Student: How does this starting minibinder sit on its target, a response regulator receiver domain-containing protein from Terriglobus?

Target: MSILRLDGDSAFPPPPHDAVAQFSERSAPRRRRVLVVDDERLITDTVVQILNIHGYDAFGAYSANEAMKLAENFHPDFLLSDVMMPGTNGIELAVAVQEMLPTVQVLLFSGQAGTSQLIENRNLPFALEAKPIHPDKLIKTLENLGRRRR

Starting design: MSRRDESDLLYKAYKRYERLRKRDPELEEIVRELDLSEFLEALVENIREGGFEDDDDSFEERLEKRKRRR

Co-folded model of the target and the binder:
């Protein structure tokens, strides 16, 4: 460790000013991981790129089944899911992912009025935003969610 | 190209997609078969050729031409 990593002139990737902390598995602040789920591929891919531009580590899934598999291995900090999807909907997905990953923070998206009532009637702790969401509002919402859990 | 400019283009594509898929199920099918790169290229080309960003009819024709040429 010390010889290979403390030699800052090595051919390894250049460290930022706190690279030792980043290569330490215990304390390095990593990019927040976001799993984006929407069966509309264009929407998923667009949101993933917006998030990556804004400093997140985002991955896309196009179904609830794919999202579950990715969440198990990726361990996202945030789940961003469309509510209305074929098969398992985003509310059921969010419940399942939160059971697997209790610290995950959930943001749901809907293009339909009345979806907020479904979440409120079930007393679920999920944030909800209308589609399409502006990047500035998306990023602010994620920052607020991340701050509240810390 | 700035991070803000790239993000703004992506958002314009997102809004355009949402409008188009609500208008006509056939258009939704065509757009769903495009990847994001193809969709963005069509949007940029539409803007450069004097189309308005909100001119859906002009953009729809351009998307159909790109699909046929591939």
């Amino acid at each position: 460790m010390s010889i290979l990593r403390l030699d800052g002139d090595s051919a390894f990737p250049p460290p930022p000013h706190d690279a030792v902390a980043q290569f330490s598995e215990r304390s390095a602040p990593r990019r927040r991981r976001v799993l984006v789920v929407d069966d509309e591929r264009l929407i998923t891919d667009t949101v993933v790129q917006i998030l990556n531009i804004h400093g997140y580590d985002a991955f896309g899934a196009y179904s609830a089944n794919e999202a579950m598999k990715l969440a198990e291995n990726f361990h996202p900090d945030f789940l961003l899911s469309d509510v209305m999807m074929p098969g398992t909907n985003g509310i059921e997905l969010a419940v399942a992912v939160q059971e697997m990953l209790p610290t995950v923070q959930v943001l749901l998206f809907s293009g339909q009025a009345g979806t907020s009532q479904l979440i409120e009637n079930r007393n679920l702790p999920f944030a909800l935003e209308a589609k399409p969401i502006h990047p500035d509002k998306l990023i602010k919402t994620l920052e607020n969610l991340g701050r509240r859990r810390r | 190209m700035s991070r803000r400019d790239e993000s703004d283009l992506l958002y314009k594509a997102y809004k355009r997609y949402e409008r188009l898929r609500k208008r006509d199920p056939e258009l939704e099918e065509i757009v769903r078969e495009l990847d994001l790169s193809e969709f963005l290229e069509a949007l940029v080309e539409n803007i450069r050729e004097g189309g308005f960003e909100d001119d859906d009819d002009s953009f729809e024709e351009r998307l159909e031409k790109r699909k046929r040429r591939r």

Tutor: Its first helix lies across the target's Ile43, Thr46, Ile50, Ile53 and the loop around Pro132, while its third helix meets the target's Leu42. Every structure and outcome here is a computed prediction, not a laboratory measurement.

Student: The first step is E18M+E28R. Is predicted binding up, down or flat?

Tutor: Up, so both replacements enter the baseline. In the first helix, Met18 settles against the target's Ile43, Lys131 and Pro132, which Glu18 only grazed. In the second, Glu28 sat near the target's like-charged Glu40, whereas Arg28 forms a salt bridge with its Asp39. Either replacement could explain the gain.

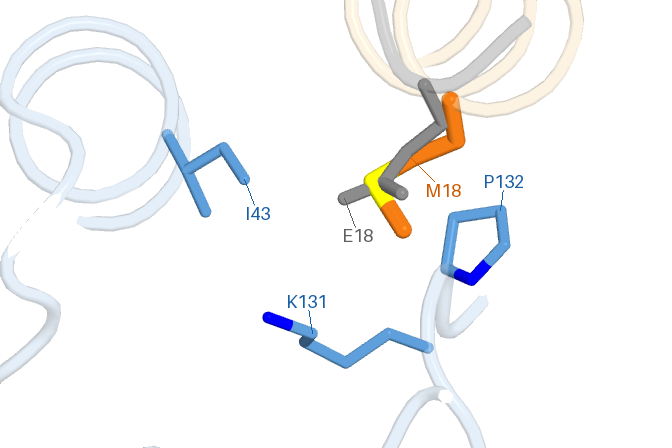
E18M beside target Ile43, Lys131 and Pro132, with the old side chain gray, the new orange and the target blue. Only one of the repeated predictions is pictured each time, with dashes for its possible hydrogen bonds; the discussion ignores those that don't recur across predictions.

Student: Does S7L+L10S disrupt the modelled association?

Tutor: Yes, severely, leaving no reliable pose. In the first helix, Ser7 hydrogen-bonded to the target's His54, and Leu10 covered its Thr46, Gln49 and Ile50. Leucine cannot make that bond, and serine offers little hydrophobic surface.

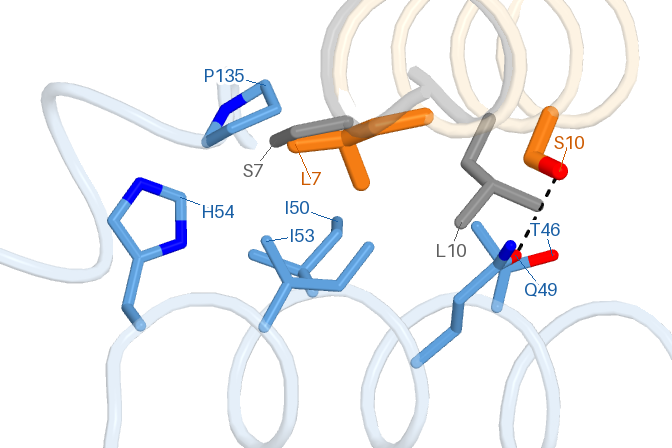
S7L+L10S near target Thr46, Ile50 and His54.

Student: Is Y11I+M18Q predicted to bind more or less avidly than the baseline?

Tutor: Far less, with no dependable placement. Tyr11's ring lay along the target's Pro132 to Pro135, which isoleucine may cover poorly. Gln18 is also more polar than methionine, so the cause is ambiguous.

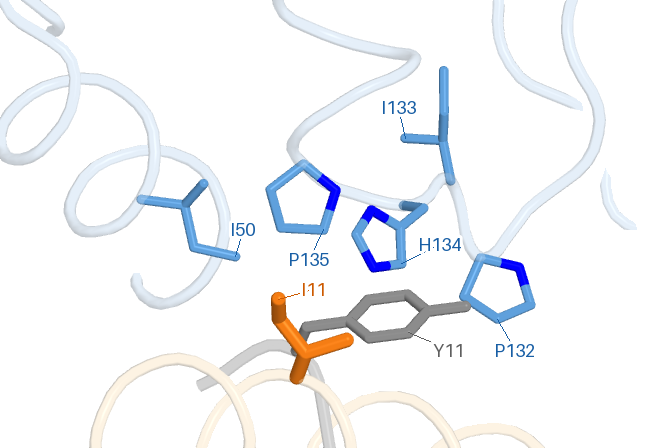
Y11I near target Pro132 to Pro135, overlaid on the earlier pose.

Student: Would R4D+Y11H be expected to bind less well?

Tutor: Yes, much less, and its position is uncertain. Arg4 paired with the target's Asp136, which aspartate should repel, and histidine offers the target's loop a smaller, more polar ring than Tyr11.

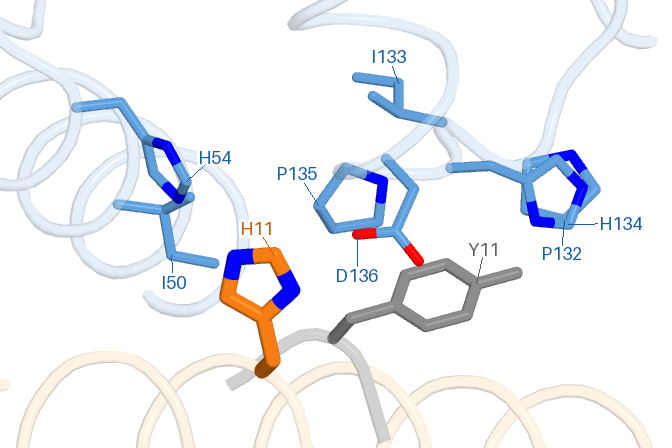
R4D+Y11H at position 11, near target Pro132, His134 and Pro135.

Student: With E6D, is computed binding up, down or flat?

Tutor: Down. Glu6 rests against the target's Ile53, but Asp6, one carbon shorter, hardly reaches it. The charge is unchanged, so length probably matters.

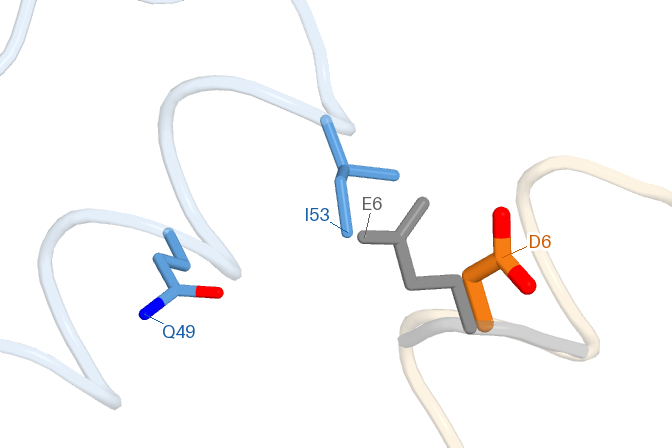
E6D beside target Gln49 and Ile53.

Student: Does M18Y disrupt the predicted association?

Tutor: Yes. Tyr18 still meets the target's Ile43, Lys131 and Pro132, so the contacts don't explain the drop. A rigid ring may fit less comfortably than flexible methionine.

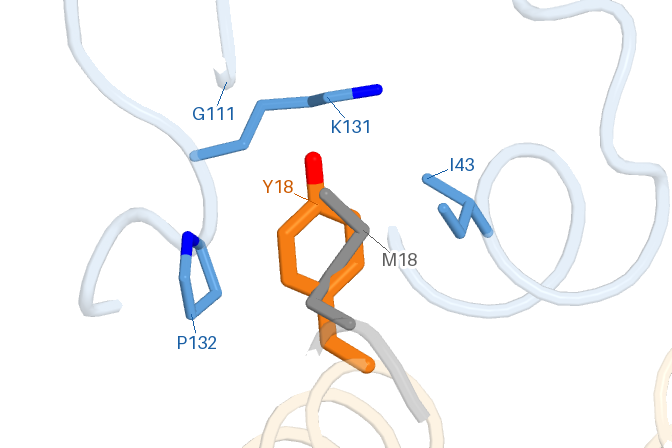
M18Y among target Ile43, Lys131 and Pro132.

Student: Does K15M bind more or less avidly in the model?

Tutor: About equally, so Lys15 stays. Both side chains lean on the target's Pro132, suggesting the contact needs no positive charge.

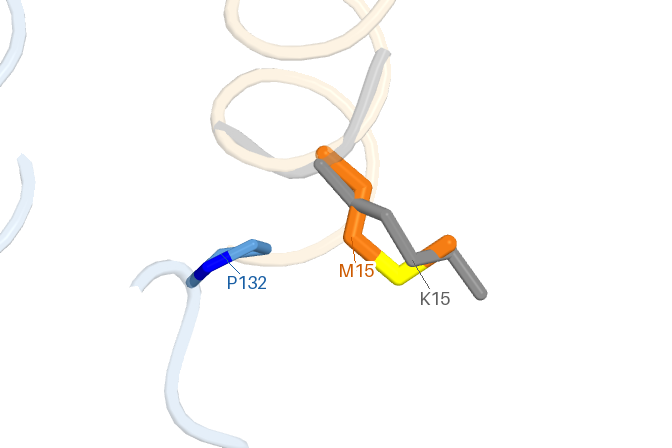
K15M beside target Pro132.

Student: Would E6S+Y14D be predicted to bind less well?

Tutor: Yes, far less, without a credible pose. Tyr14 covered the target's Ile43, Thr46, Val47 and Pro132, a largely nonpolar patch that should suit aspartate badly. Ser6 may also fall short of the target's Ile53.

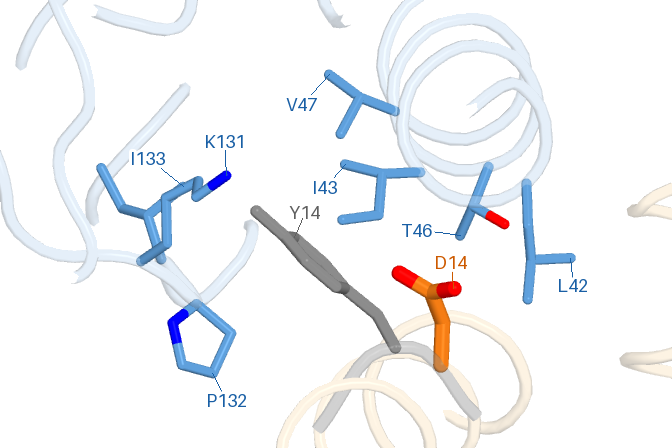
Y14D near target Ile43, Val47 and Pro132, overlaid on the earlier pose.

Student: For R4K, is expected binding up, down or flat?

Tutor: Flat, and Arg4 remains. Lysine keeps the salt bridge to the target's Asp136, so either positive residue seems to serve.

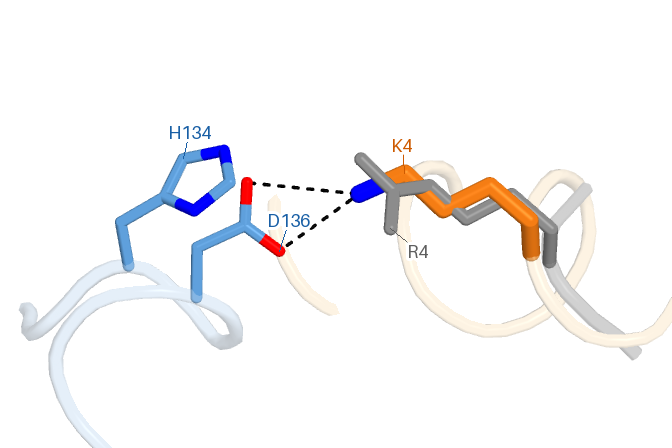
R4K near target His134 and Asp136.

Student: Does S7A+L10K disrupt the computed association?

Tutor: Yes, badly, with no trustworthy arrangement. Alanine lacks Ser7's hydroxyl for bonding to the target's His54, and lysine brings a charge where Leu10 met its Ile50. Their effects can't be separated.

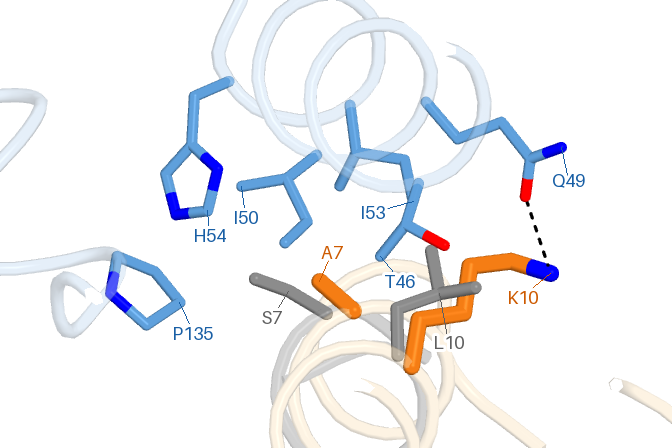
S7A+L10K near target Thr46, Ile50 and His54.

Student: Is L10R+L36F modelled as binding more or less avidly?

Tutor: Less. Arg10 gains a hydrogen bond to the target's Gln49 but leaves its Thr46. In the third helix, Phe36 keeps the target's Leu42 and Asp45 but trades Thr46 for Arg41. Uncovering that threonine may be the cost.

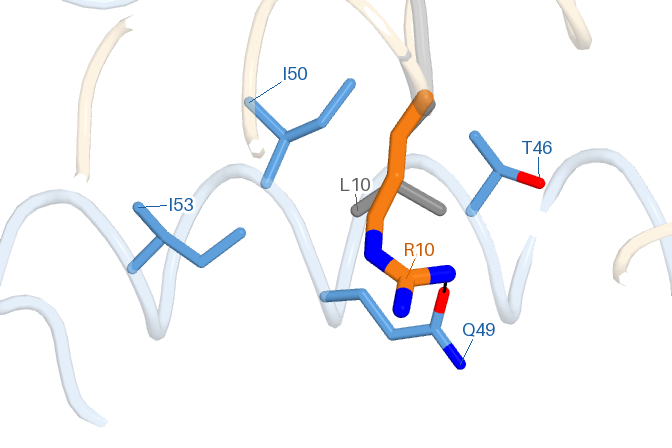
L10R near target Thr46, Gln49 and Ile50.

Student: Would L10H alone be expected to bind less well?

Tutor: Yes, far less. His10 touches the target's Gln49 and Ile50 but loses Thr46. This isolates position 10, where leucine's shape and hydrophobicity appear important.

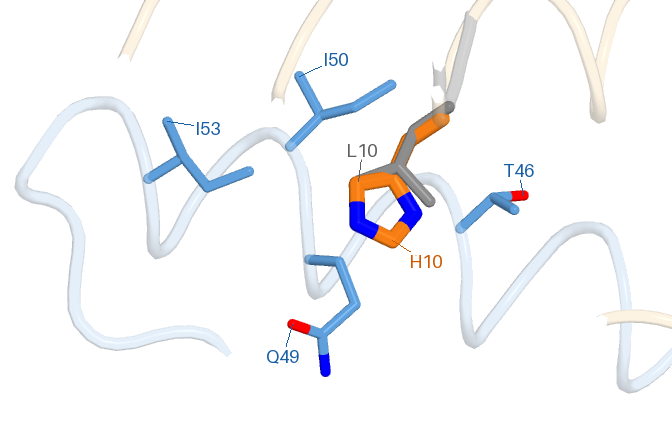
L10H near target Thr46, Gln49 and Ile50.

Student: After Y17K+V31Y, is predicted binding up, down or flat?

Tutor: Sharply down, with no settled pose. Tyr17 hydrogen-bonded to the target's Glu40 while covering its Leu42 and Ile43, a dual role lysine may not fill. Tyrosine could also crowd the spot where second-helix Val31 met that leucine.

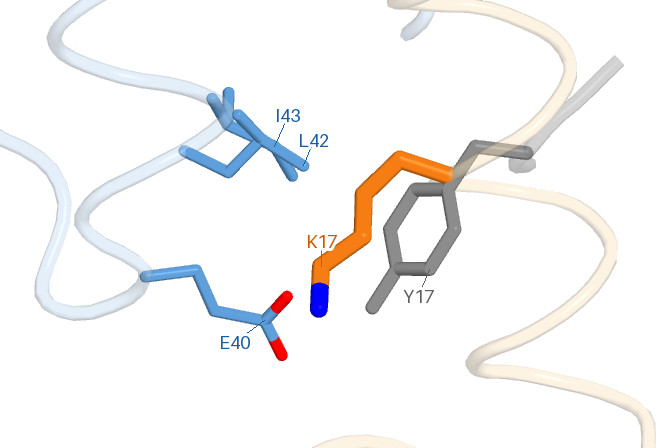
Y17K near target Glu40, Leu42 and Ile43.

Student: Does L10I+R28E disrupt the modelled association?

Tutor: Yes, greatly, and the placement becomes unreliable. Glu28 gives up the salt bridge to the target's Asp39 and returns negative charge to an acidic loop. Ile10 remains hydrophobic but branches nearer the backbone, which might also hurt.

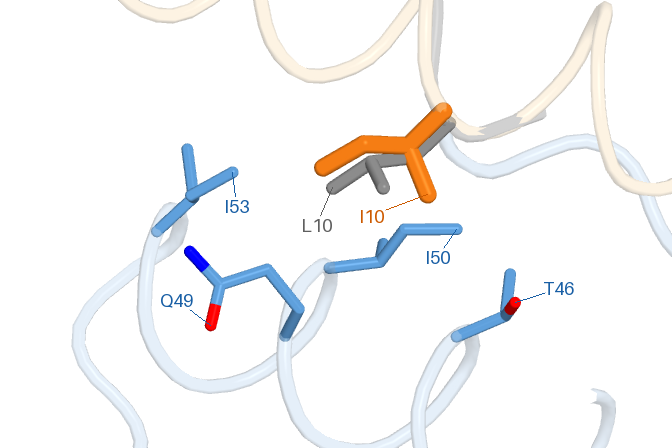
L10I near target Thr46, Gln49 and Ile50.

Student: Is L34I predicted to bind more or less avidly?

Tutor: More, and it joins the baseline. Neither residue at this binder loop position touches the target consistently, so contacts offer no explanation. An effect on the binder's own shape is possible.

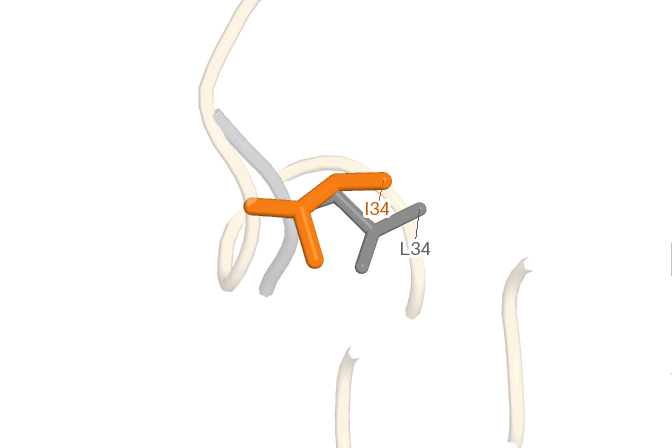
L34I, with no target residue close enough to draw.

Student: Would L27I+R32D be expected to bind less well?

Tutor: No, better, and both second-helix replacements carry forward. Ile27, like Leu27, makes no lasting target contact. Asp32 rests against the target's Arg41, which Arg32 only brushed, plausibly a better charge match, though no salt bridge appears. The binder's Arg28 gains a backbone hydrogen bond to the target's Asp39 while losing a salt bridge to Glu40, and the binder's Arg21 no longer sits near the target's positive Lys131. Neither replacement can be credited alone.

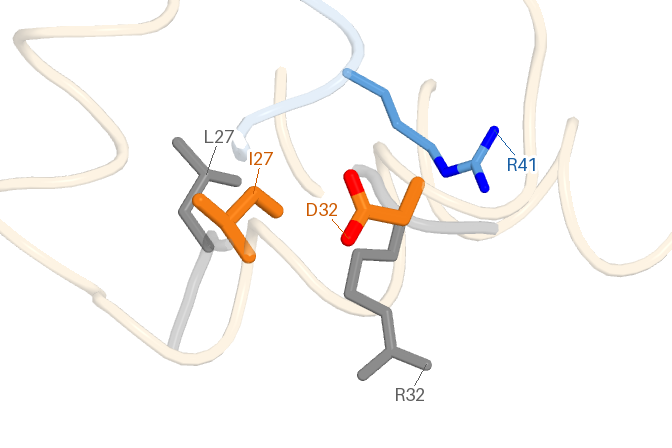
L27I+R32D, with target Arg41.

Student: With R3V+M18Q, is computed binding up, down or flat?

Tutor: Flat, so the baseline holds. Val3 loses Arg3's hydrogen bond to the target's Ile53 backbone but touches both Ile53 and His54. Gln18 only skims methionine's partners, while the binder's Tyr14 and Leu36 lose the target's Thr46 and Gln49, respectively. Gains may offset losses. This tolerance hints that Y11I drove the earlier Y11I+M18Q drop, although the baseline differs.

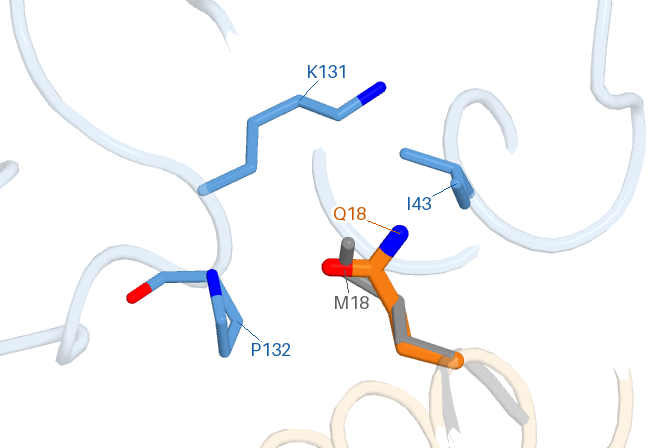
M18Q near target Ile43, Lys131 and Pro132.

Student: Does Y11F disrupt the predicted association?

Tutor: No, it is essentially unaffected, and Tyr11 stays. Phenylalanine keeps the contacts along the target's Pro132 to Pro135, so the hydroxyl seems dispensable.

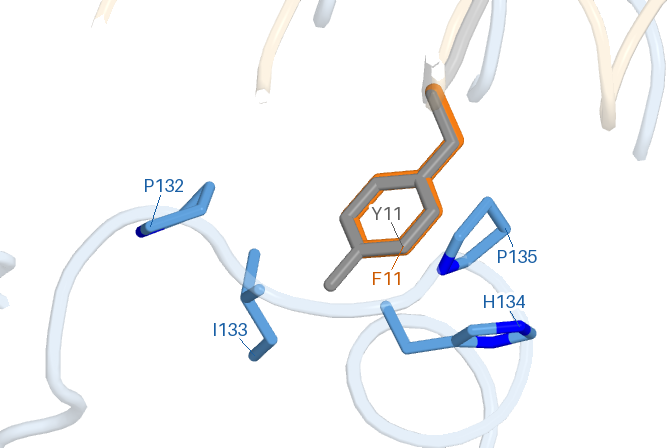
Y11F along target Pro132 to Pro135.

Student: Does Y14L+Y17M bind more or less avidly in the model?

Tutor: Far less. Leu14 keeps the target's Ile43 and Pro132 but loses Thr46 and Val47. Met17 retains only the target's Leu42, giving up Ile43 and the Glu40 hydrogen bond. The binder's Arg28 also leaves the acidic loop. Hydrophobicity alone apparently cannot replace this pair of tyrosines.

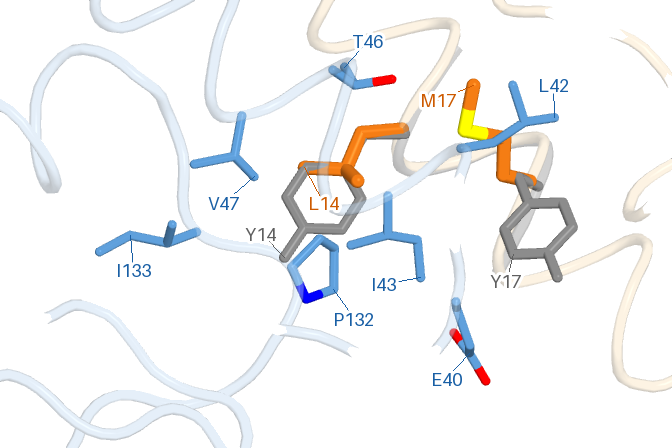
Y14L+Y17M near target Glu40, Leu42, Ile43 and Val47.

Student: Which design comes out best overall?

Tutor: The one carrying E18M+L27I+E28R+R32D+L34I. It is predicted to bind far better than the start, with a confidently modelled interface.

Its sequence: MSRRDESDLLYKAYKRYMRLRKRDPEIREIVDEIDLSEFLEALVENIREGGFEDDDDSFEERLEKRKRRR

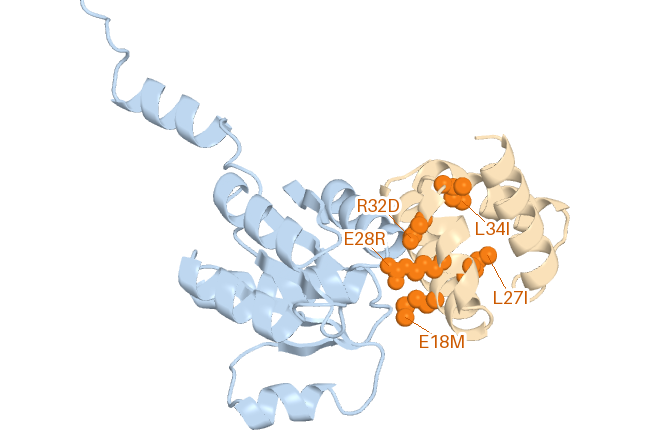
The final complex, with the target pale blue, the binder pale orange and changed side chains as orange spheres.

Student: What does this target want from a binder?

Tutor: The predictions favor a first helix with leucine at 10 against the target's Thr46 and Ile50, tyrosine or phenylalanine at 11 along its Pro132 loop, and tyrosines at 14 and 17 around its Ile43, the latter bonding to Glu40. Position 18 suits methionine over tyrosine, and 6 suits glutamate over aspartate.

At the edges, they favor arginine at 28 facing the target's Asp39 and aspartate at 32 beside its Arg41, though each arrives with another replacement. Isoleucines at 27 and 34 are retained without steady target contact, while 4 and 15 allow some latitude. Avoid polar or charged residues at 10, giving up the aromatic rings at 11, 14 and 17, and negative charge facing the target's acidic residues, remembering that most of these warnings rest on paired replacements.